Target, a cadherin domain of human protocadherin gamma-B6: EPIRYSIPEELAKGSVVGNLAKDLGLSVLDVSARKLRVSAEKLHFSVDAESGDLLVKNRIDREQICKERRRCELQLEAVVENPLNIFHVIVVIEDVNDHAPQF

Starting nanobody (VHH): EVQLVESGGGVVQPGGSLRLSCAASGSVLRDNSRAWYRQAPGKQRELVALILSDGMIASADSVKGRFTISRVNAKDTVYLQMNSLRPEDTALYYCYMSQTVLNRLLQYWGQGTLVTVSS

Modelled complex:
């Protein structure tokens, strides 16, 4: 079952998406000891090595990532060692005007 | 649209070595992650080694120091060098690939190659 987060579009670089370590059941010591990281090669997210927070690495541009799709989700893999495991993470990018009716 | 083909399995004595290969074909993107899993009879499939798209490598404690994963991007192929093989390494070995297409993570599995370690 994937870990799910929801963030608004245009969230600034360095913003915290959530505490990935906590949501995976890891202590802050486990972040470094088990080398928690994500396969975020698309320049969107990173893991803070001390806190285990999932951070925005580059400003999120929903229009560029998802175009006009109603559902904008980014899927990531998180990896830990000792023991070696892969977890799936989904980050939903919300349109800030989703609740405003048009006309 | 991606196919993974494993090879290199076989029968080997304890202490021996084998090199598994996994060739990917089809719509393989440069930024993909690869792994080897194994499943012994009556046991759950377990992750053995991985190499992520950013080049990070990790392996399970049970094989650390004995198994080495590597890749040759020009061939879209990953390898698992297995040294100092033990009877408990006997399993069906599967290669795995993931890549992101249109912001969706797609996962692919091979059919598996059998490794038997026995005297």
């Amino acid at each position: 079952e994937p870990i799910r987060y929801s963030i608004p579009e245009e969230l600034a670089k360095g913003s915290v998406v959530g505490n990935l370590a906590k949501d995976l059941g890891l202590s802050v010591l486990d972040v470094s000891a088990r080398k928690l990281r994500v396969s975020a090669e698309k320049l969107h997210f990173s893991v803070d090595a001390e806190s285990g927070d999932l951070l925005v690495k580059n400003r999120i541009d929903r229009e560029q990532i998802c175009k006009e799709r109603r559902r904008c989700e980014l899927q990531l893999e998180a990896v830990v060692e000792n023991p070696l495991n892969i977890f799936h993470v989904i980050v939903v990018i919300e349109d800030v005007n989703d609740h405003a009716p048009q006309f | 649209e991606v196919q993974l083909v494993e090879s290199g399995g076989g029968v080997v004595q304890p202490g021996g070595s084998l090199r598994l290969s996994c060739a990917a074909s089809g719509s393989v993107l440069r930024d993909n992650s690869r792994a080897w899993y194994r499943q012994a009879p009556g046991k759950q499939r377990e992750l053995v080694a991985l190499i992520l798209s950013d080049g990070m490598i990790a392996s399970a404690d049970s094989v650390k120091g004995r198994f080495t994963i590597s890749r040759v991007n020009a061939k879209d192929t990953v390898y698992l060098q297995m040294n100092s093989l033990r009877p408990e390494d006997t399993a069906l070995y599967y290669c795995y690939m993931s890549q992101t297409v249109l912001n969706r993570l797609l996962q692919y599995w091979g059919q598996g190659t059998l490794v038997t370690v026995s005297s």

The site lies mainly on target strands, with a hydrophobic patch (Val79, Leu84, Ile86) among polar residues such as Arg37, Ser39, Gln75, Glu77 and His88. At the start, the binder's Leu47, Leu50 and Leu52 cover the patch, its Lys64 forms a salt bridge with target Glu81, and CDR3 reaches target Gln75, Glu77 and His88.

Numbering is sequential along each chain, not by an antibody scheme. All structures and effects here are model predictions, plausible but untested by experiment.

## Design 1: Ser33→Tyr, Ser53→His, Ser98→Lys

Ser33 in CDR1 grazes target Glu77, Ser53 in CDR2 has no stable contact, and Ser98 in CDR3 hydrogen-bonds to Glu77. Predicted binding is unchanged. Tyr33 packs against target Glu77 and Ile86, but His53 finds no partner and Lys98 gives up the hydrogen bond. Gains and losses may cancel, and the starting sequence remains the working design.

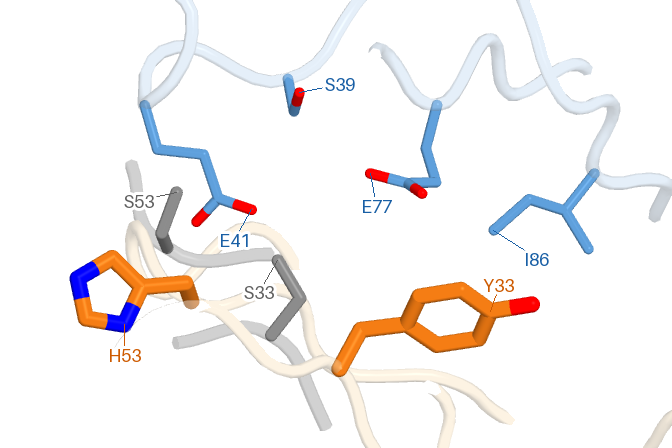
Ser33→Tyr and Ser53→His near target Ser39, Glu41, Glu77 and Ile86, with old side chains gray, new ones orange and target residues blue. Throughout, dashed lines are the polar contacts of just the one model drawn; the text follows the consensus of the predictions, so the two can differ.

## Design 2: Gln107→Glu

Gln107 in CDR3 only brushes target His88. The substitution is predicted to boost binding and enters the working design. Glu107 touches His88 just as lightly, while binder Thr100 now meets target Gln75. A small shift of CDR3 could be responsible, but the contacts offer no clear explanation.

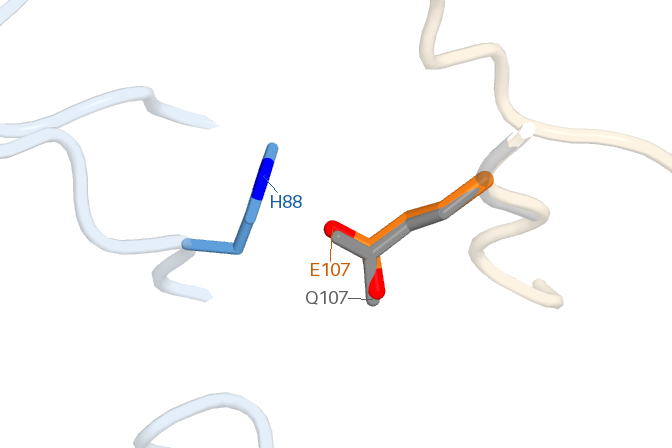
Gln107→Glu beside target His88, with the old binder overlaid on the new pose.

## Design 3: Arg34→Met

Arg34 in CDR1 makes no lasting contact with the target. Predicted binding is sharply reduced, so the arginine stays. Met34 makes no contact either, and binder Tyr96 loses its hydrogen bond to target His88. Arg34 may support the binding loops from within the nanobody.

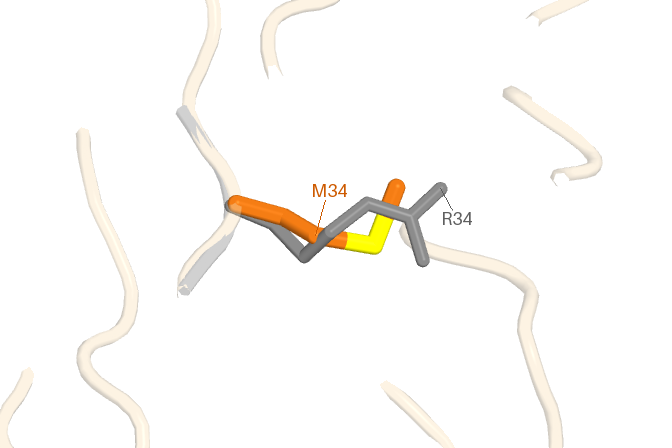
Arg34→Met, with the old binder overlaid on the new pose and no target residue close enough to draw.

## Design 4: Asp54→Ser

Asp54 in CDR2 lies against target Ser39, Ala40 and Glu41, hydrogen-bonding to the backbone of the latter two while sitting near Glu41's negative charge. The prediction comes out level, and Asp54 is retained. Ser54 keeps only the Ser39 contact. Relief from charge repulsion may offset the lost hydrogen bonds.

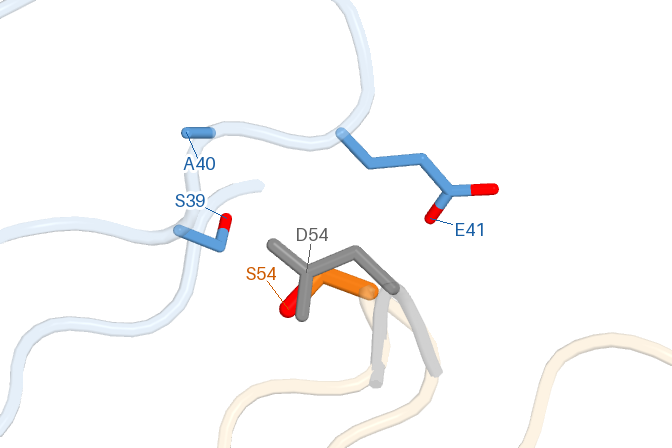
Asp54→Ser beside target Ser39, Ala40 and Glu41.

## Design 5: Leu52→Asp, Tyr96→Phe, Leu105→Met

In the working design, Leu52 in CDR2 rests on target Glu77. In CDR3, Tyr96 hydrogen-bonds to target His88 and Leu105 packs against it. This design comes out far behind in the prediction and is dropped. The model cannot place the binder reliably, so there are no new contacts to interpret. An aspartate beside Glu77 could cause repulsion, though any of the substitutions may contribute.

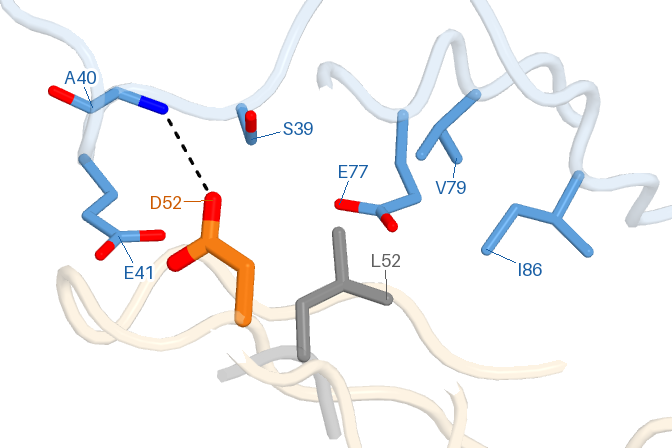
Leu52→Asp with target Ser39, Ala40, Glu41, Glu77, Val79 and Ile86.

## Design 6: Leu50→Tyr

Leu50 in CDR2 sits on target Val79 and Leu84. The substitution is predicted to diminish binding greatly and is set aside. Tyr50 keeps both contacts and adds target Ile86, but binder Met56 comes off Val79, and binder Asn103 forms new hydrogen bonds to target Arg4 and Glu73. With these neighbors, the larger ring probably crowds the patch and shifts the binder.

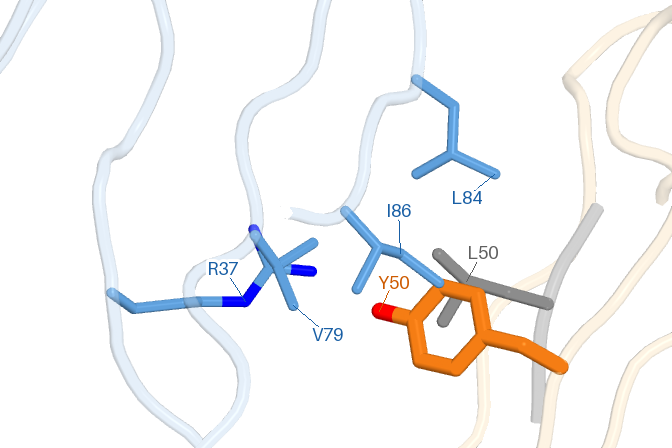
Leu50→Tyr with target Arg37, Val79, Leu84 and Ile86.

## Design 7: Asp54→Glu, Met56→Phe, Leu105→Ile

Asp54 grips target Ser39 through Glu41, its CDR2 neighbor Met56 spans target Arg37 and Val79, and Leu105 rests on target His88. Predicted binding is reduced, leaving the working design as it was. Glu54 trades its old contacts for a salt bridge with Arg37, Phe56 keeps only Arg37, and Ile105 moves to target Gln75, Leu76 and Glu77. The new salt bridge apparently cannot pay for the wider rearrangement.

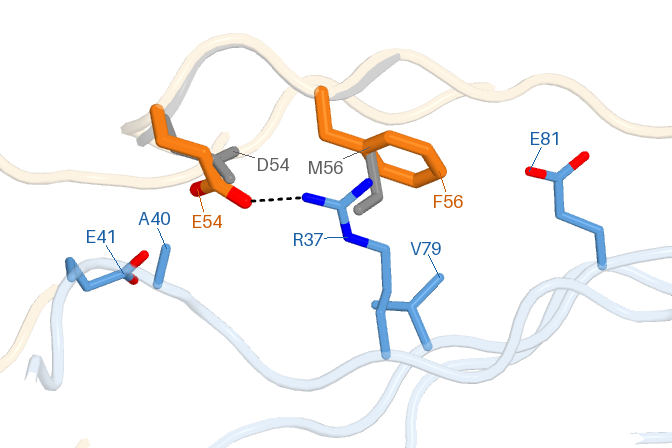
Asp54→Glu and Met56→Phe with target Arg37, Ala40, Glu41, Val79 and Glu81, the old binder overlaid on the new pose.

## Design 8: Thr100→Trp

Thr100 in CDR3 touches target Gln75. Predicted binding is improved, and the substitution joins the working design. Trp100 spreads over target Pro2, Gln75, His88 and Ile90, while binder Ser98 replaces Tyr96 as His88's hydrogen-bond partner. The broad indole ring likely buries surface that threonine is too short to reach.

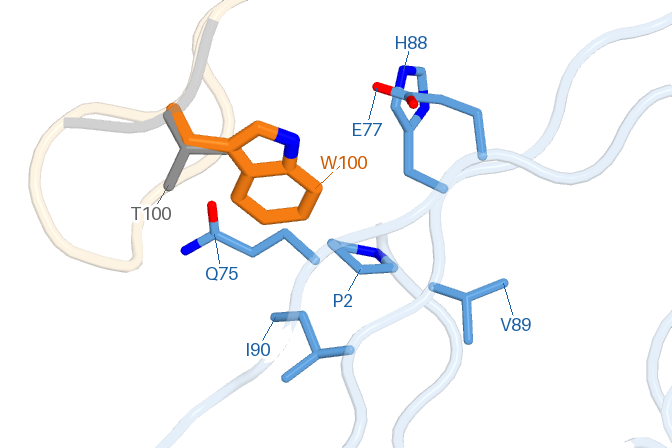
Thr100→Trp with target Pro2, Gln75, Glu77, His88, Val89 and Ile90.

## Design 9: Leu50→Phe, Leu52→Asn, Ile57→Val

Leu50 covers target Val79 and Leu84, Leu52 meets target Glu77, and Ile57, also in CDR2, skims target Arg37. The combination comes out behind in the prediction and is discarded. Phe50 shifts to target Glu77 and Ile86, Asn52 hydrogen-bonds to Glu77, and Val57 stays peripheral. Losing the hold of position 50 on Val79 and Leu84, along with that of binder Asp54 on target Ser39 and Ala40, may outweigh the new bond.

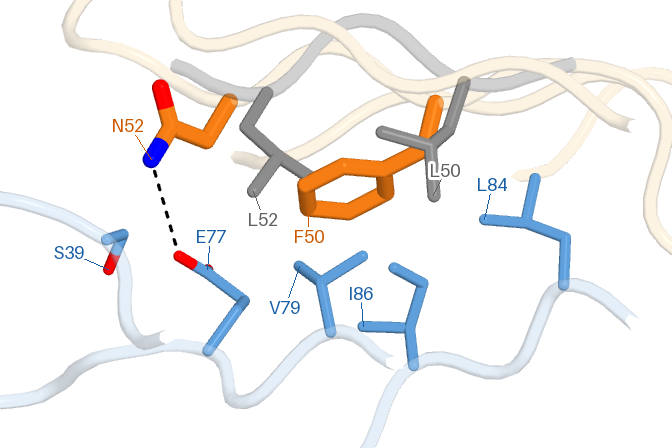
Leu50→Phe and Leu52→Asn with target Ser39, Glu77, Val79, Leu84 and Ile86.

## Design 10: Asp54→Leu, Met56→Thr, Ala58→Val

Asp54 now contacts target Ser39 and the Ala40 backbone, Met56 lies on target Arg37 and Val79, and Ala58 in CDR2 lightly touches those two plus target Glu81 and Leu84. Predicted binding is essentially unchanged, and none of these is kept. Leu54 and Thr56 largely let go of the target, while Val58 settles against Glu81 and Leu84. Closer packing there plausibly balances the losses.

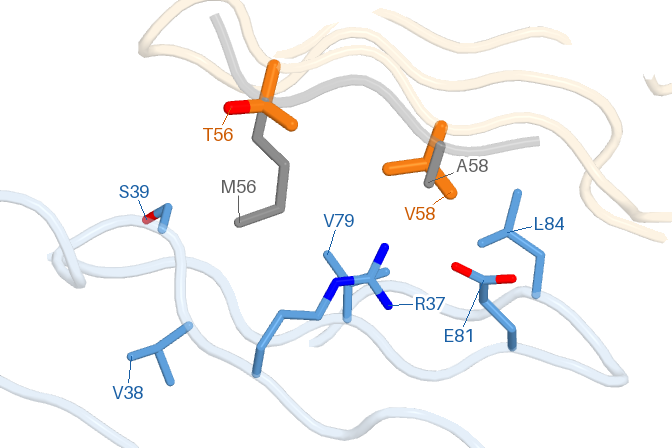
Ala58→Val and Met56→Thr with target Arg37, Val38, Ser39, Val79, Glu81 and Leu84.

## Design 11: Asp54→Phe, Tyr96→Arg, Leu105→Val

Asp54 holds target Ser39 and Ala40, Tyr96 now just grazes target His88, and Leu105 contacts target Pro2 and His88. Together the substitutions are predicted to diminish binding, so they are left out. Phe54 lies against target Ala40 and Glu41 without a hydrogen bond, Arg96 scarcely reaches target Ile86, and the shorter Val105 loses Pro2. Looser contact in both loops may account for the decline.

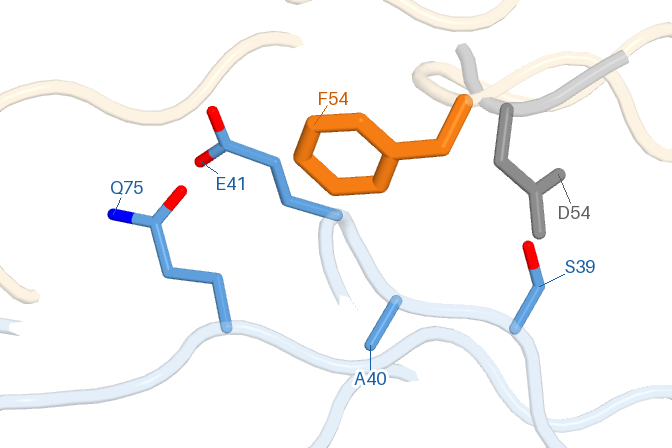
Asp54→Phe with target Ser39, Ala40, Glu41 and Gln75.

## Design 12: Leu50→Tyr, Leu52→Gly, Leu105→Ile

Leu50 rests on target Val79 and Leu84, Leu52 on target Glu77, and Leu105 on target Pro2 and His88. This design comes out ahead in the prediction and becomes the working design.

Tyr50 packs against target Ser39, Glu77, Val79 and Ile86 and hydrogen-bonds to Glu77, while Gly52 only brushes Ser39. Ile105 adds target Gln75 and Ile90 to leucine's contacts, and binder Arg30 gains a salt bridge with target Glu41. Since Tyr50 alone fares badly in design 6, removing the Leu52 side chain may give the ring room. Ile105 and the previously added Trp100 also differ from that design, so the credit cannot be assigned.

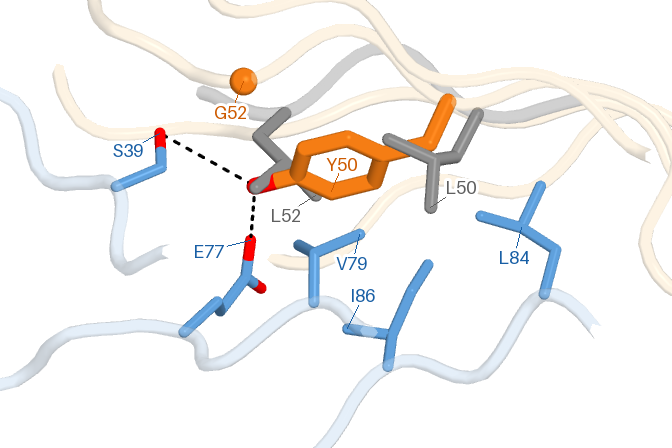
Leu50→Tyr and Leu52→Gly with target Ser39, Glu77, Val79, Leu84 and Ile86.

## Design 13: Glu107→Gln

This reverses design 2 at a residue still in faint contact with target His88. Predicted binding is unchanged, and Glu107 stays. Gln107 hydrogen-bonds to His88 without evident benefit. The earlier advantage of glutamate seems to depend on the surrounding sequence.

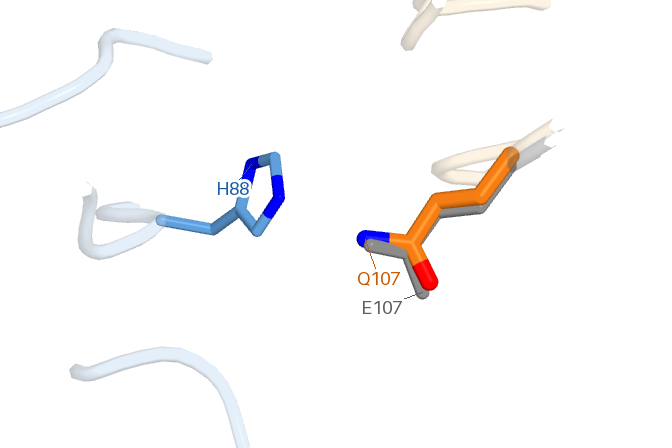
Glu107→Gln beside target His88.

## Design 14: Met56→Gln

Met56 now stretches across target Arg37, Ser39 and Val79. The design comes out even in the prediction, so methionine remains. Gln56 exchanges that packing for a hydrogen bond to the backbone of target Val38. A strand edge offers both polar and nonpolar partners, which may make the trade fair.

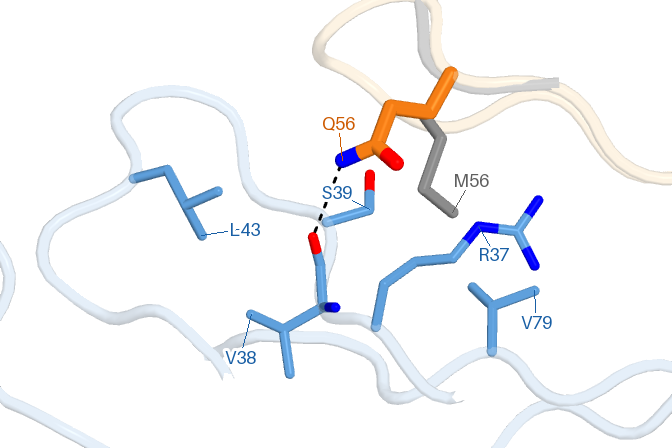
Met56→Gln with target Arg37, Val38, Ser39, Leu43 and Val79.

## Design 15: Asp54→Tyr

Asp54 hydrogen-bonds to target Ser39 and sits against both it and Ala40. Predicted binding is reduced, and the substitution is not kept. Tyr54 reaches target Ala40 and Leu43, but the Ser39 hydrogen bond disappears, as does binder Arg30's salt bridge with target Glu41. An aromatic ring may be too bulky here, consistent with Phe54 in design 11.

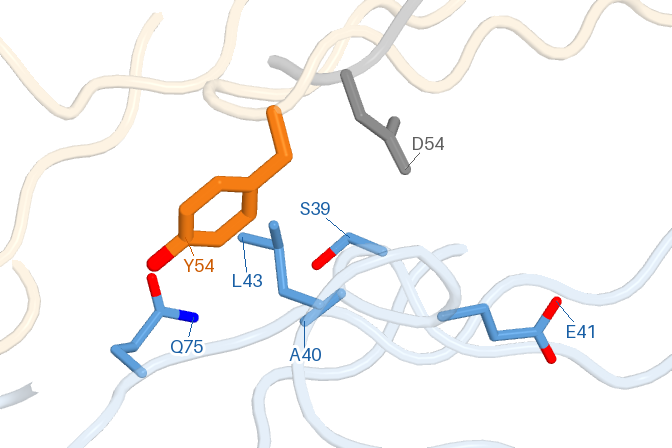
Asp54→Tyr with target Ser39, Ala40, Glu41, Leu43 and Gln75.

## Design 16: Ile57→Glu

Ile57 now hydrogen-bonds to target Arg37 through its own backbone. Predicted binding holds steady, and isoleucine is retained. Glu57 makes the same bond, which presumably depends little on the side chain.

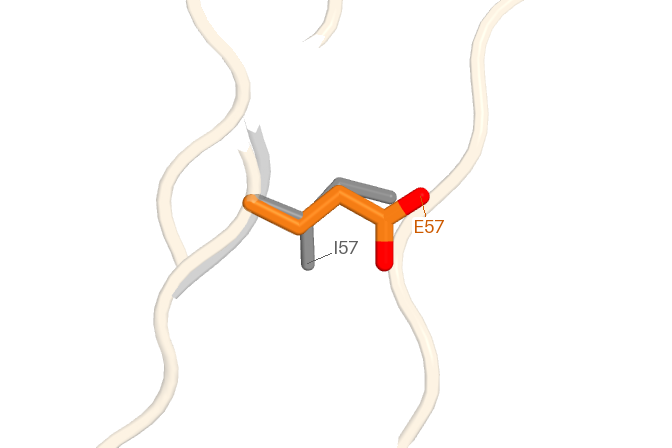
Ile57→Glu, with no target residue close enough to draw.

## The resulting design

The best overall is design 12, carrying Leu50→Tyr, Leu52→Gly, Thr100→Trp, Leu105→Ile and Gln107→Glu. Its predicted binding is greatly improved over the start, and its interface is modelled with confidence.

Final sequence: EVQLVESGGGVVQPGGSLRLSCAASGSVLRDNSRAWYRQAPGKQRELVAYIGSDGMIASADSVKGRFTISRVNAKDTVYLQMNSLRPEDTALYYCYMSQWVLNRILEYWGQGTLVTVSS

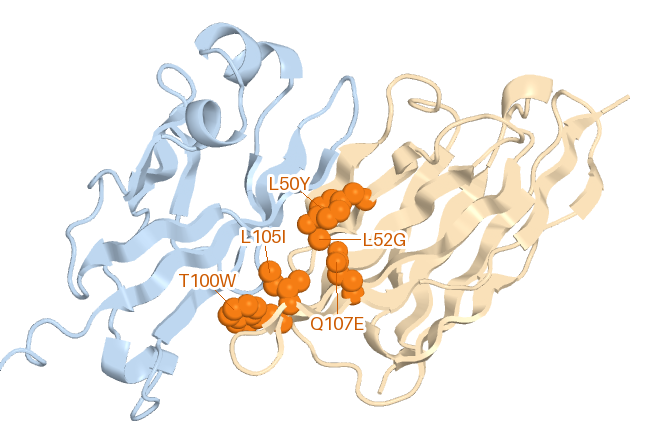
The whole final complex, with the target pale blue, the binder pale orange and side chains that differ from the start as orange spheres.

## What this target wants

The predictions favor a binder that covers two areas. Over target Pro2, Gln75, His88 and Ile90, they favor a large aromatic at binder position 100, the clearest gain from a single substitution, beside a hydrophobic residue such as Ile105. Over target Glu77, Val79 and Ile86, they favor Tyr50 in the company of Gly52, with framework Leu47 covering Leu84 and Ile86.

Around the edges, binder Arg30 and Lys64 pair with target Glu41 and Glu81, though neither is varied here. Position 54 suits a small polar residue such as Asp or Ser, 56 accepts Met or Gln, 57 accepts Ile or Glu, and 107 takes Glu or Gln in the final setting.

The predictions argue against tyrosine at 50 as a lone change beside Leu52, aromatic rings at 54 and, more tentatively, an acid at 52 near target Glu77. They also favor keeping Arg34, even though it makes no steady contact with the target.